The target is a STAS domain-containing protein from Streptomycetaceae, possibly a single domain of it.

Target sequence: MTSARPAAGLGVSALAGRPGLRLWGEIGLRTSRTWAGALESLPGLGGSARCVYLELSGVTFVDVAGATALALTAQGLDGGRRIIVHRPPPSLCRTLEMFWSDLAGIEVTA

Starting nanobody, numbered sequentially rather than by an antibody scheme: QVQLVESGGGLVQPGRSLRLSCAASGYTVSGSLVAWYRQAPGKQRELVASILAGDILVYADSVKGRFTISRDNGKNTVYLQMNSLKPEDTAVYYCNVLSKNYWGQGTQVTVSS

All structures and binding outcomes here are predictions, with no measured affinities behind them.

## Design 1: V29L and L33Q

Both edits lie in the binder's CDR1, where V29 has no steady target contact and L33 rests against the target's helical S41. The pair is likely a large improvement, and it becomes the template, the design on which further edits are made. Q33 still touches S41 and adds a hydrogen bond, while L29 makes no steady contact. An amide suits a serine hydroxyl, which plausibly explains the gain, though the edits are not separated.

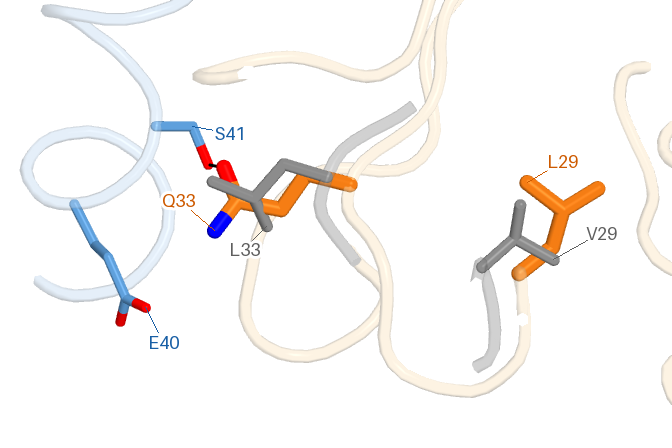
L33Q and V29L with target E40 and S41; close-ups show old side chains gray, new ones orange and target residues blue. Throughout, dashed lines are the polar contacts of just the one model drawn; only those that persist from model to model count as bonds in the text.

## Design 2: G54A and V58I

In CDR2, G54 has no steady partner, and V58 lies against target strand residues V12 and S13. Swap in G54A and V58I and predicted binding ends up much weaker. A54 reaches target R33, but I58 touches only V12, and binder Y37 loses its hydrogen bond to the target's L45 backbone. Isoleucine may fit the strand poorly, though either edit could be responsible.

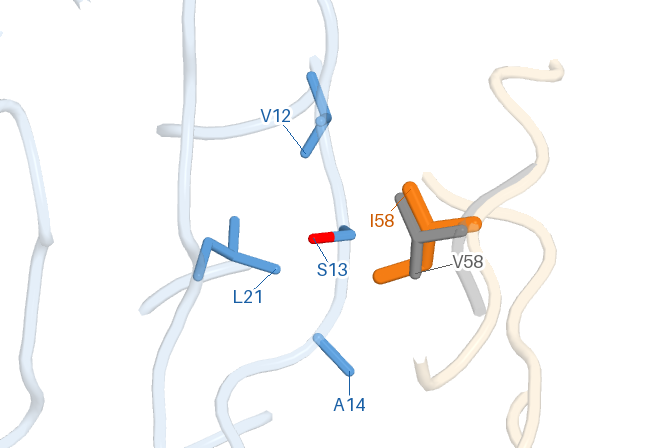
V58I with target V12, S13, A14 and L21.

## Design 3: L52M and Y59H

CDR2's L52 touches target L21 and S41, while Y59 forms a backbone-to-backbone hydrogen bond with target A14. The model indicates essentially unaltered binding, so the template stays. M52 keeps both contacts and adds target L45, H59 retains the bond, and binder V58 reaches A14. Methionine seemingly preserves the hydrophobic fit, and a backbone bond need not depend on tyrosine.

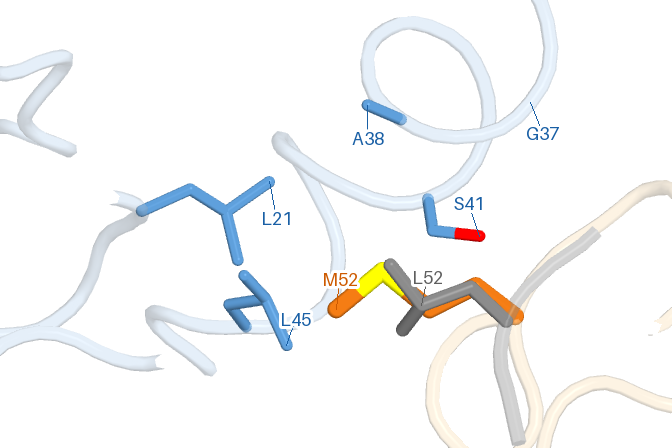
L52M with target L21, G37, A38, S41 and L45.

## Design 4: L52H and I56V

Binder L52 bridges target L21 and S41, and I56, also in CDR2, covers T34 and G37 on the target helix. These edits are likely a major setback. No reliable binding pose emerges. A polar, rigid histidine may suit the L21 surface poorly, but that is an inference from chemistry alone.

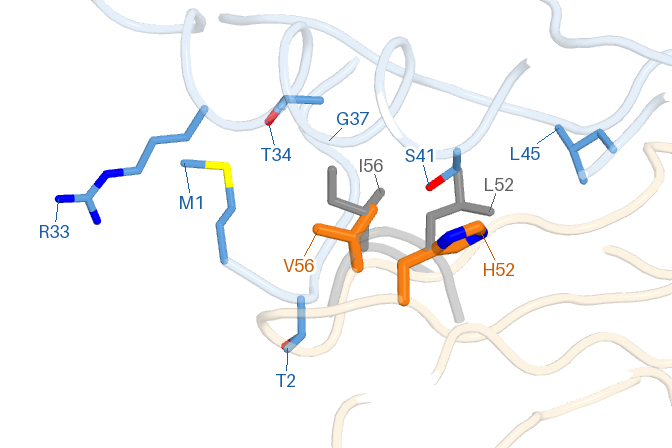
L52H and I56V laid onto the template's pose, near target R33, T34, G37, S41 and L45.

## Design 5: D55L and V58M

CDR2's D55 has no steady target contact, whereas V58 meets target V12 and S13. With D55L and V58M, the nanobody is expected to be a far weaker binder, and it cannot be placed with confidence. As in design 2, a larger residue at 58 may crowd the strand, although losing the aspartate could also matter.

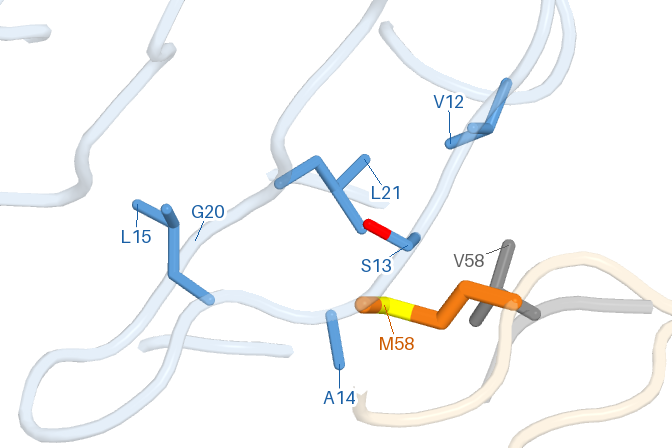
V58M laid onto the template's pose, near target V12, S13, A14 and L21.

## Design 6: D55Y and L98I

Binder D55 lacks a steady partner, and CDR3's L98 sits against target helix residues G44 and L45. The model points to severely impaired binding, with the pose uncertain. Isoleucine branches closer to the backbone than leucine and may fit less well. Alternatively, D55, replaced in both this design and the last, may support the loop's shape.

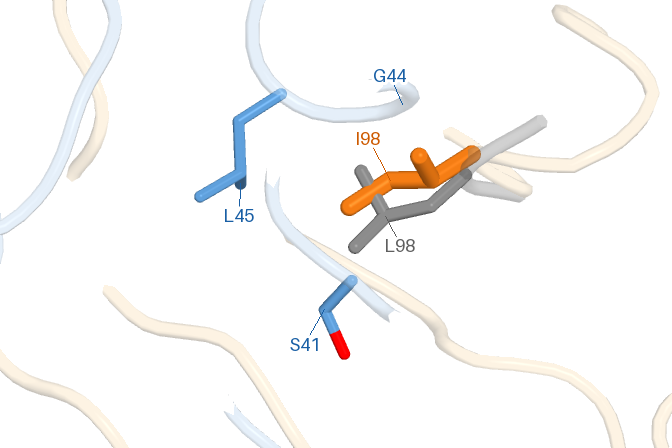
L98I laid onto the template's pose, near target S41, G44 and L45.

## Design 7: A53F and L57F

In CDR2, A53 nestles against target G37 and E40 and hydrogen-bonds to S41 through its backbone, while L57 only grazes target V12. The pair is likely a serious setback. F53 keeps the G37 and E40 contacts but loses the bond, and F57 has no steady partner. Binder Y37, L52 and I56 also lose their links to target L45, L21 and G37, respectively. A ring at 53 probably pries the loop from the helix.

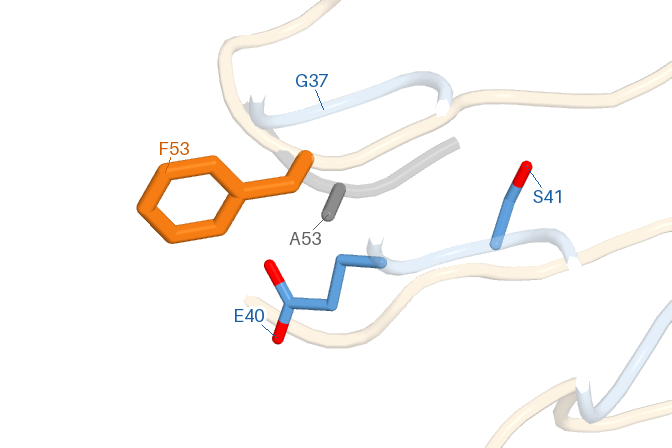
A53F with target G37, E40 and S41.

## Design 8: Q33A and A53S

Binder Q33 and A53 both hydrogen-bond to target S41, through side chain and backbone respectively. Swap in Q33A and A53S and modelled binding becomes far weaker. A33 merely brushes S41. S53 keeps alanine's contacts and adds a bond to S41, and binder V58 reaches target A14. These additions apparently cannot replace the glutamine.

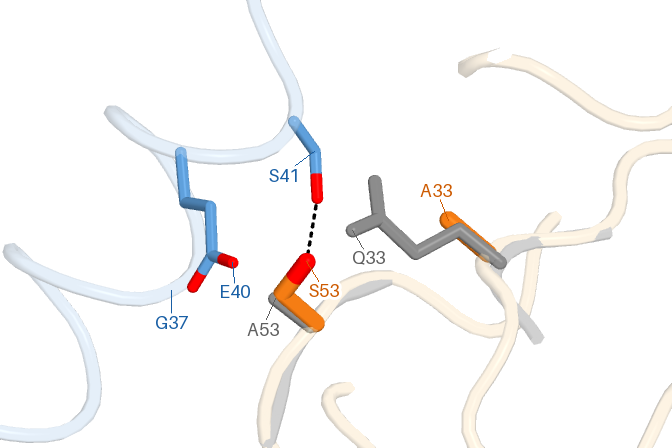
A53S and Q33A with target G37, E40 and S41.

## Design 9: Q33A

This edit alone removes the binder glutamine that touches and hydrogen-bonds to target S41. The model indicates impaired binding. A33 scarcely reaches S41, supporting a real contribution from the glutamine. The drop is smaller than in design 8, suggesting that A53S carries its own cost despite its extra bond.

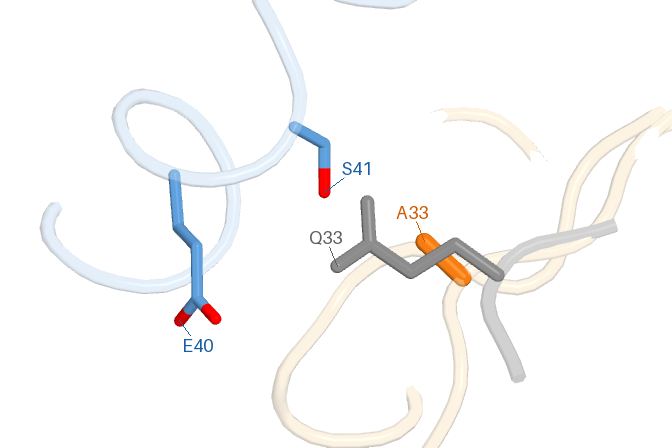
Q33A with target E40 and S41.

## Design 10: G54L

Binder G54 has no side chain and no steady target contact. G54L is likely an improvement, and it joins the template. L54 lies against target R33, A36 and G37 and hydrogen-bonds to R33 through its backbone. Binder V58 gains target L21, while I56 loses G37. Leucine probably helps by covering helix surface left open by small alanine and glycine residues.

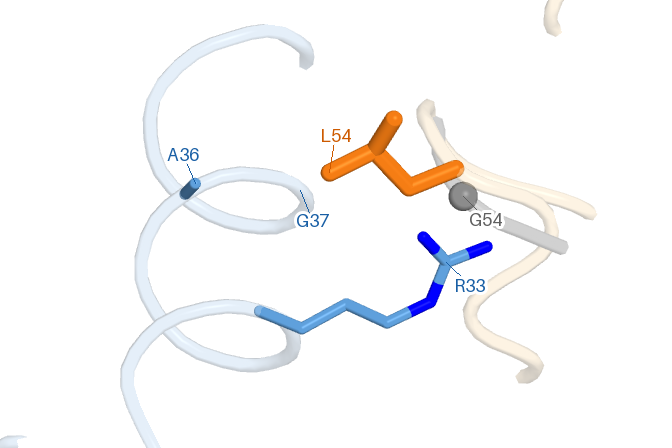
G54L with target R33, A36 and G37.

## Design 11: Q33R and L54Y

Binder Q33 bonds to target S41, and L54 covers target R33, A36 and G37. With Q33R and L54Y, the predicted result is a much weaker binder. The new arginine forms a salt bridge with target E40 in place of the S41 bond. Y54 keeps the packing but loses the backbone bond. Binder V58 gains target A14, but Y37, L52 and A53 lose their links to target L45, L21 and S41. The larger side chains may displace the binder at a cost the salt bridge cannot repay.

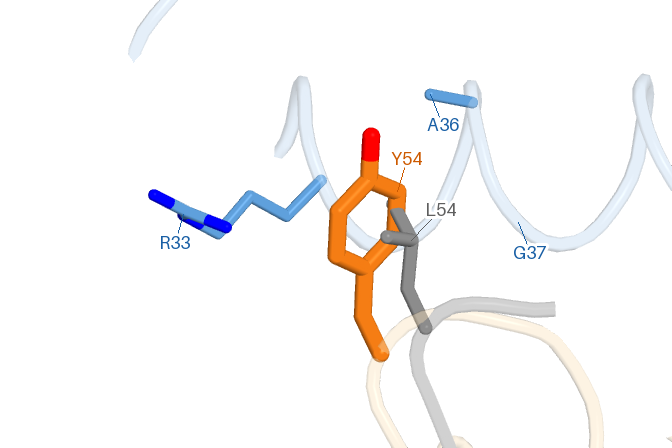
L54Y with target R33, A36 and G37.

## Design 12: L54Q and I56D

Binder L54 lies over target R33, A36 and G37, and I56 touches T34. The model forecasts sharply impaired binding and finds no dependable pose. Both edits put polar groups where hydrocarbon meets the helix, and the cost of stripping water from them may be to blame.

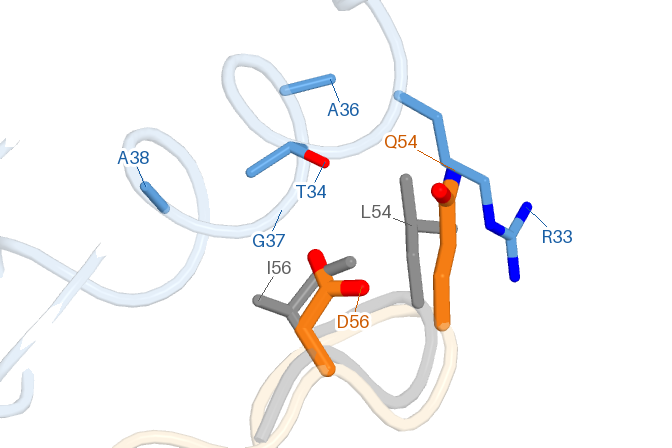
L54Q and I56D laid onto the template's pose, near target R33, T34, A36, G37 and A38.

## Design 13: A53V and L98F

Binder A53 fits against target G37, E40 and S41, and L98 against G44 and L45. Together the edits are likely a large setback, leaving the pose unresolved. Both add bulk opposite a glycine, where the helix can be approached closely, so either may crowd it.

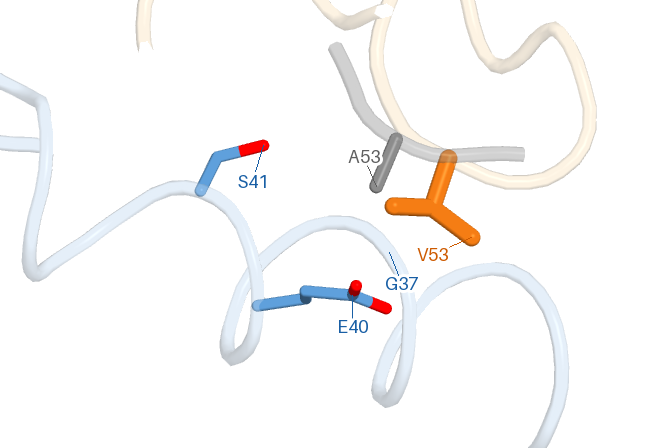
A53V with target G37, E40 and S41.

## Design 14: Y59D and L98F

Binder Y59 pairs with the backbone of target A14, and L98 meets G44 and L45. Swap in Y59D and L98F and expected binding falls steeply, with no trustworthy pose. L98F recurs as a suspect, but aspartate also favors strand geometry poorly and could disturb the pairing.

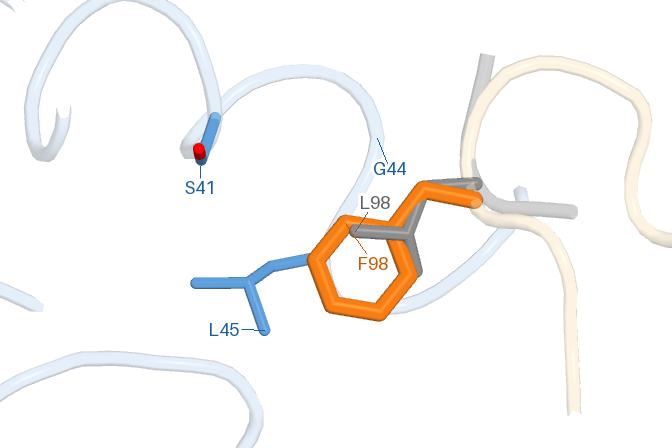
L98F with target S41, G44 and L45.

## Design 15: L52M and L98W

Binder L52 contacts target L21 and S41, while L98 contacts G44 and L45. The model indicates greatly impaired binding and no settled pose. Because L52M is tolerated in design 3, albeit in a different context, the bulky tryptophan is the likelier cause.

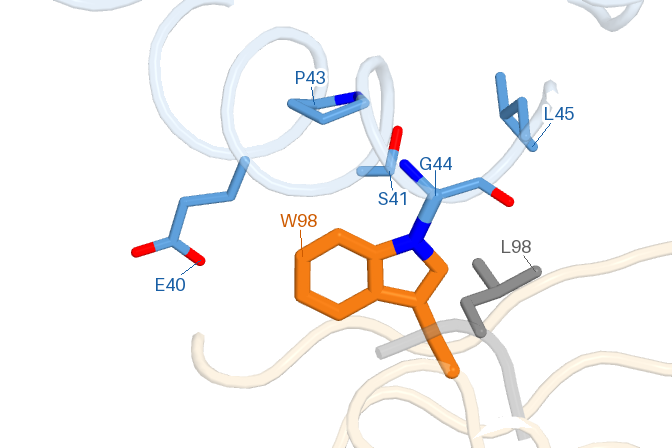
L98W with target E40, S41, P43, G44 and L45.

## Design 16: I56V and S99D

Binder I56 touches target T34, and CDR3's S99 has no steady partner. The pair is likely an improvement and enters the template. V56 keeps T34, and D99 makes no steady contact. Binder V58 gains target A14, while Y37 loses its bond to L45. These contacts do not clearly explain the gain or assign it to either edit. Valine's acceptability here does point toward L52H as the trouble in design 4.

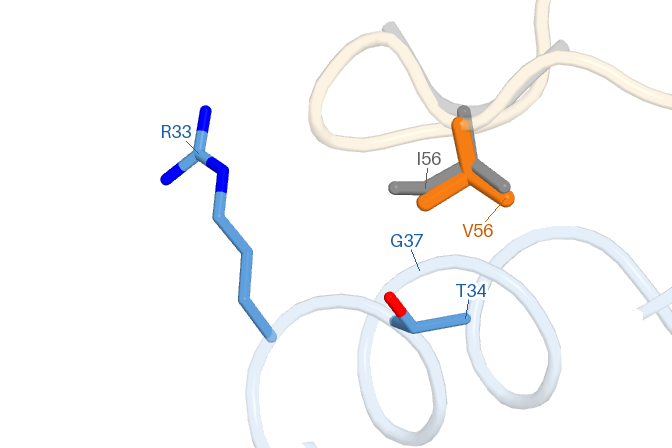
I56V with target R33, T34 and G37.

## Design 17: Y59P

Binder Y59 makes the backbone hydrogen bond to target A14. With Y59P, the nanobody is predicted to bind far more weakly, and its placement is uncertain. Proline lacks a backbone NH and restricts the chain, so it probably disrupts pairing with the target strand.

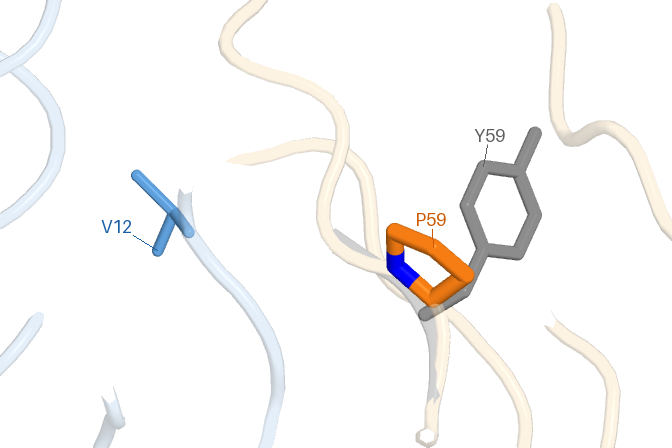
Y59P with target V12.

## Design 18: A53Y and Y59R

Binder A53 lies close to target G37, E40 and S41, and Y59 bonds to A14. The model points to heavily impaired binding, without a credible pose. Tyrosine probably overfills position 53, consistent with every other enlargement there, though the arginine may contribute.

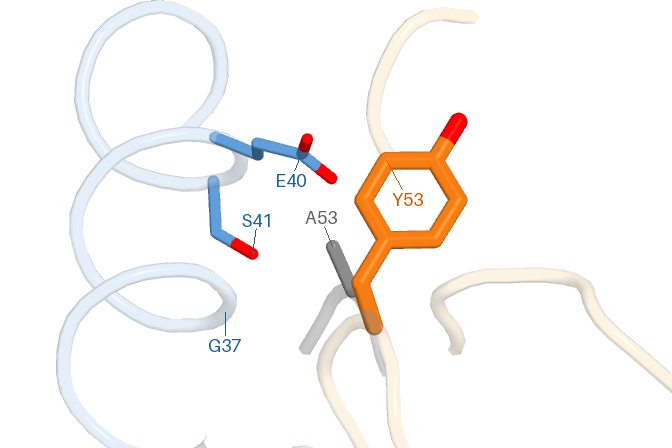
A53Y with target G37, E40 and S41.

## What the target wants

The best overall is design 16, which carries V29L, L33Q, G54L, I56V and S99D. It has a confidently modelled interface and is predicted to bind far better than the starting nanobody.

Final sequence: QVQLVESGGGLVQPGRSLRLSCAASGYTLSGSQVAWYRQAPGKQRELVASILALDVLVYADSVKGRFTISRDNGKNTVYLQMNSLKPEDTAVYYCNVLDKNYWGQGTQVTVSS

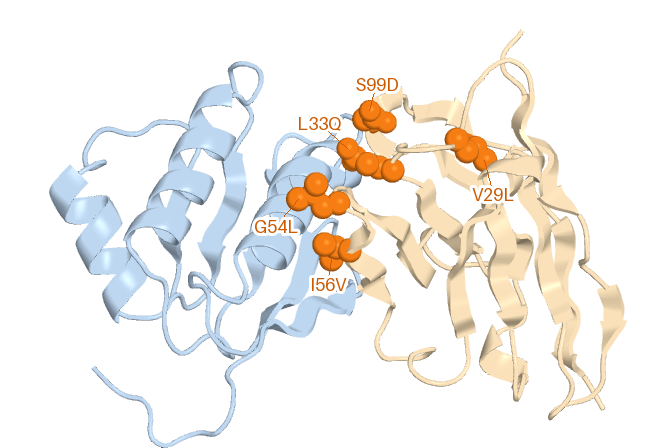
The final complex, with the target pale blue, the binder pale orange and side chains that differ from the start as orange spheres.

Along the target helix, the predictions favor binder Q33 bonding to S41, a small A53 against G37 and E40, L54 over R33, A36 and G37, and a compact hydrophobe at 56 beside T34. They favor leucine at 98 against target G44 and L45, and leucine or perhaps methionine at 52 against L21 and S41.

Along the target strands, they favor binder V58 against V12, S13, A14 and L21, and a residue at 59 that preserves backbone pairing with A14. In the framework, binder L47 touches A14 and D61 forms a salt bridge with target R22, although binder K64 brings a like charge near that arginine. None of these three is varied.

The predictions disfavor alanine at binder position 33 and proline at 59. Less certainly, since the edits come in pairs, they argue against extra bulk at 53, 58 or 98, polar replacements at 52, 54 or 56, and hydrophobic replacements for D55. An added hydrogen bond or salt bridge does not appear to make up for a disturbed fit.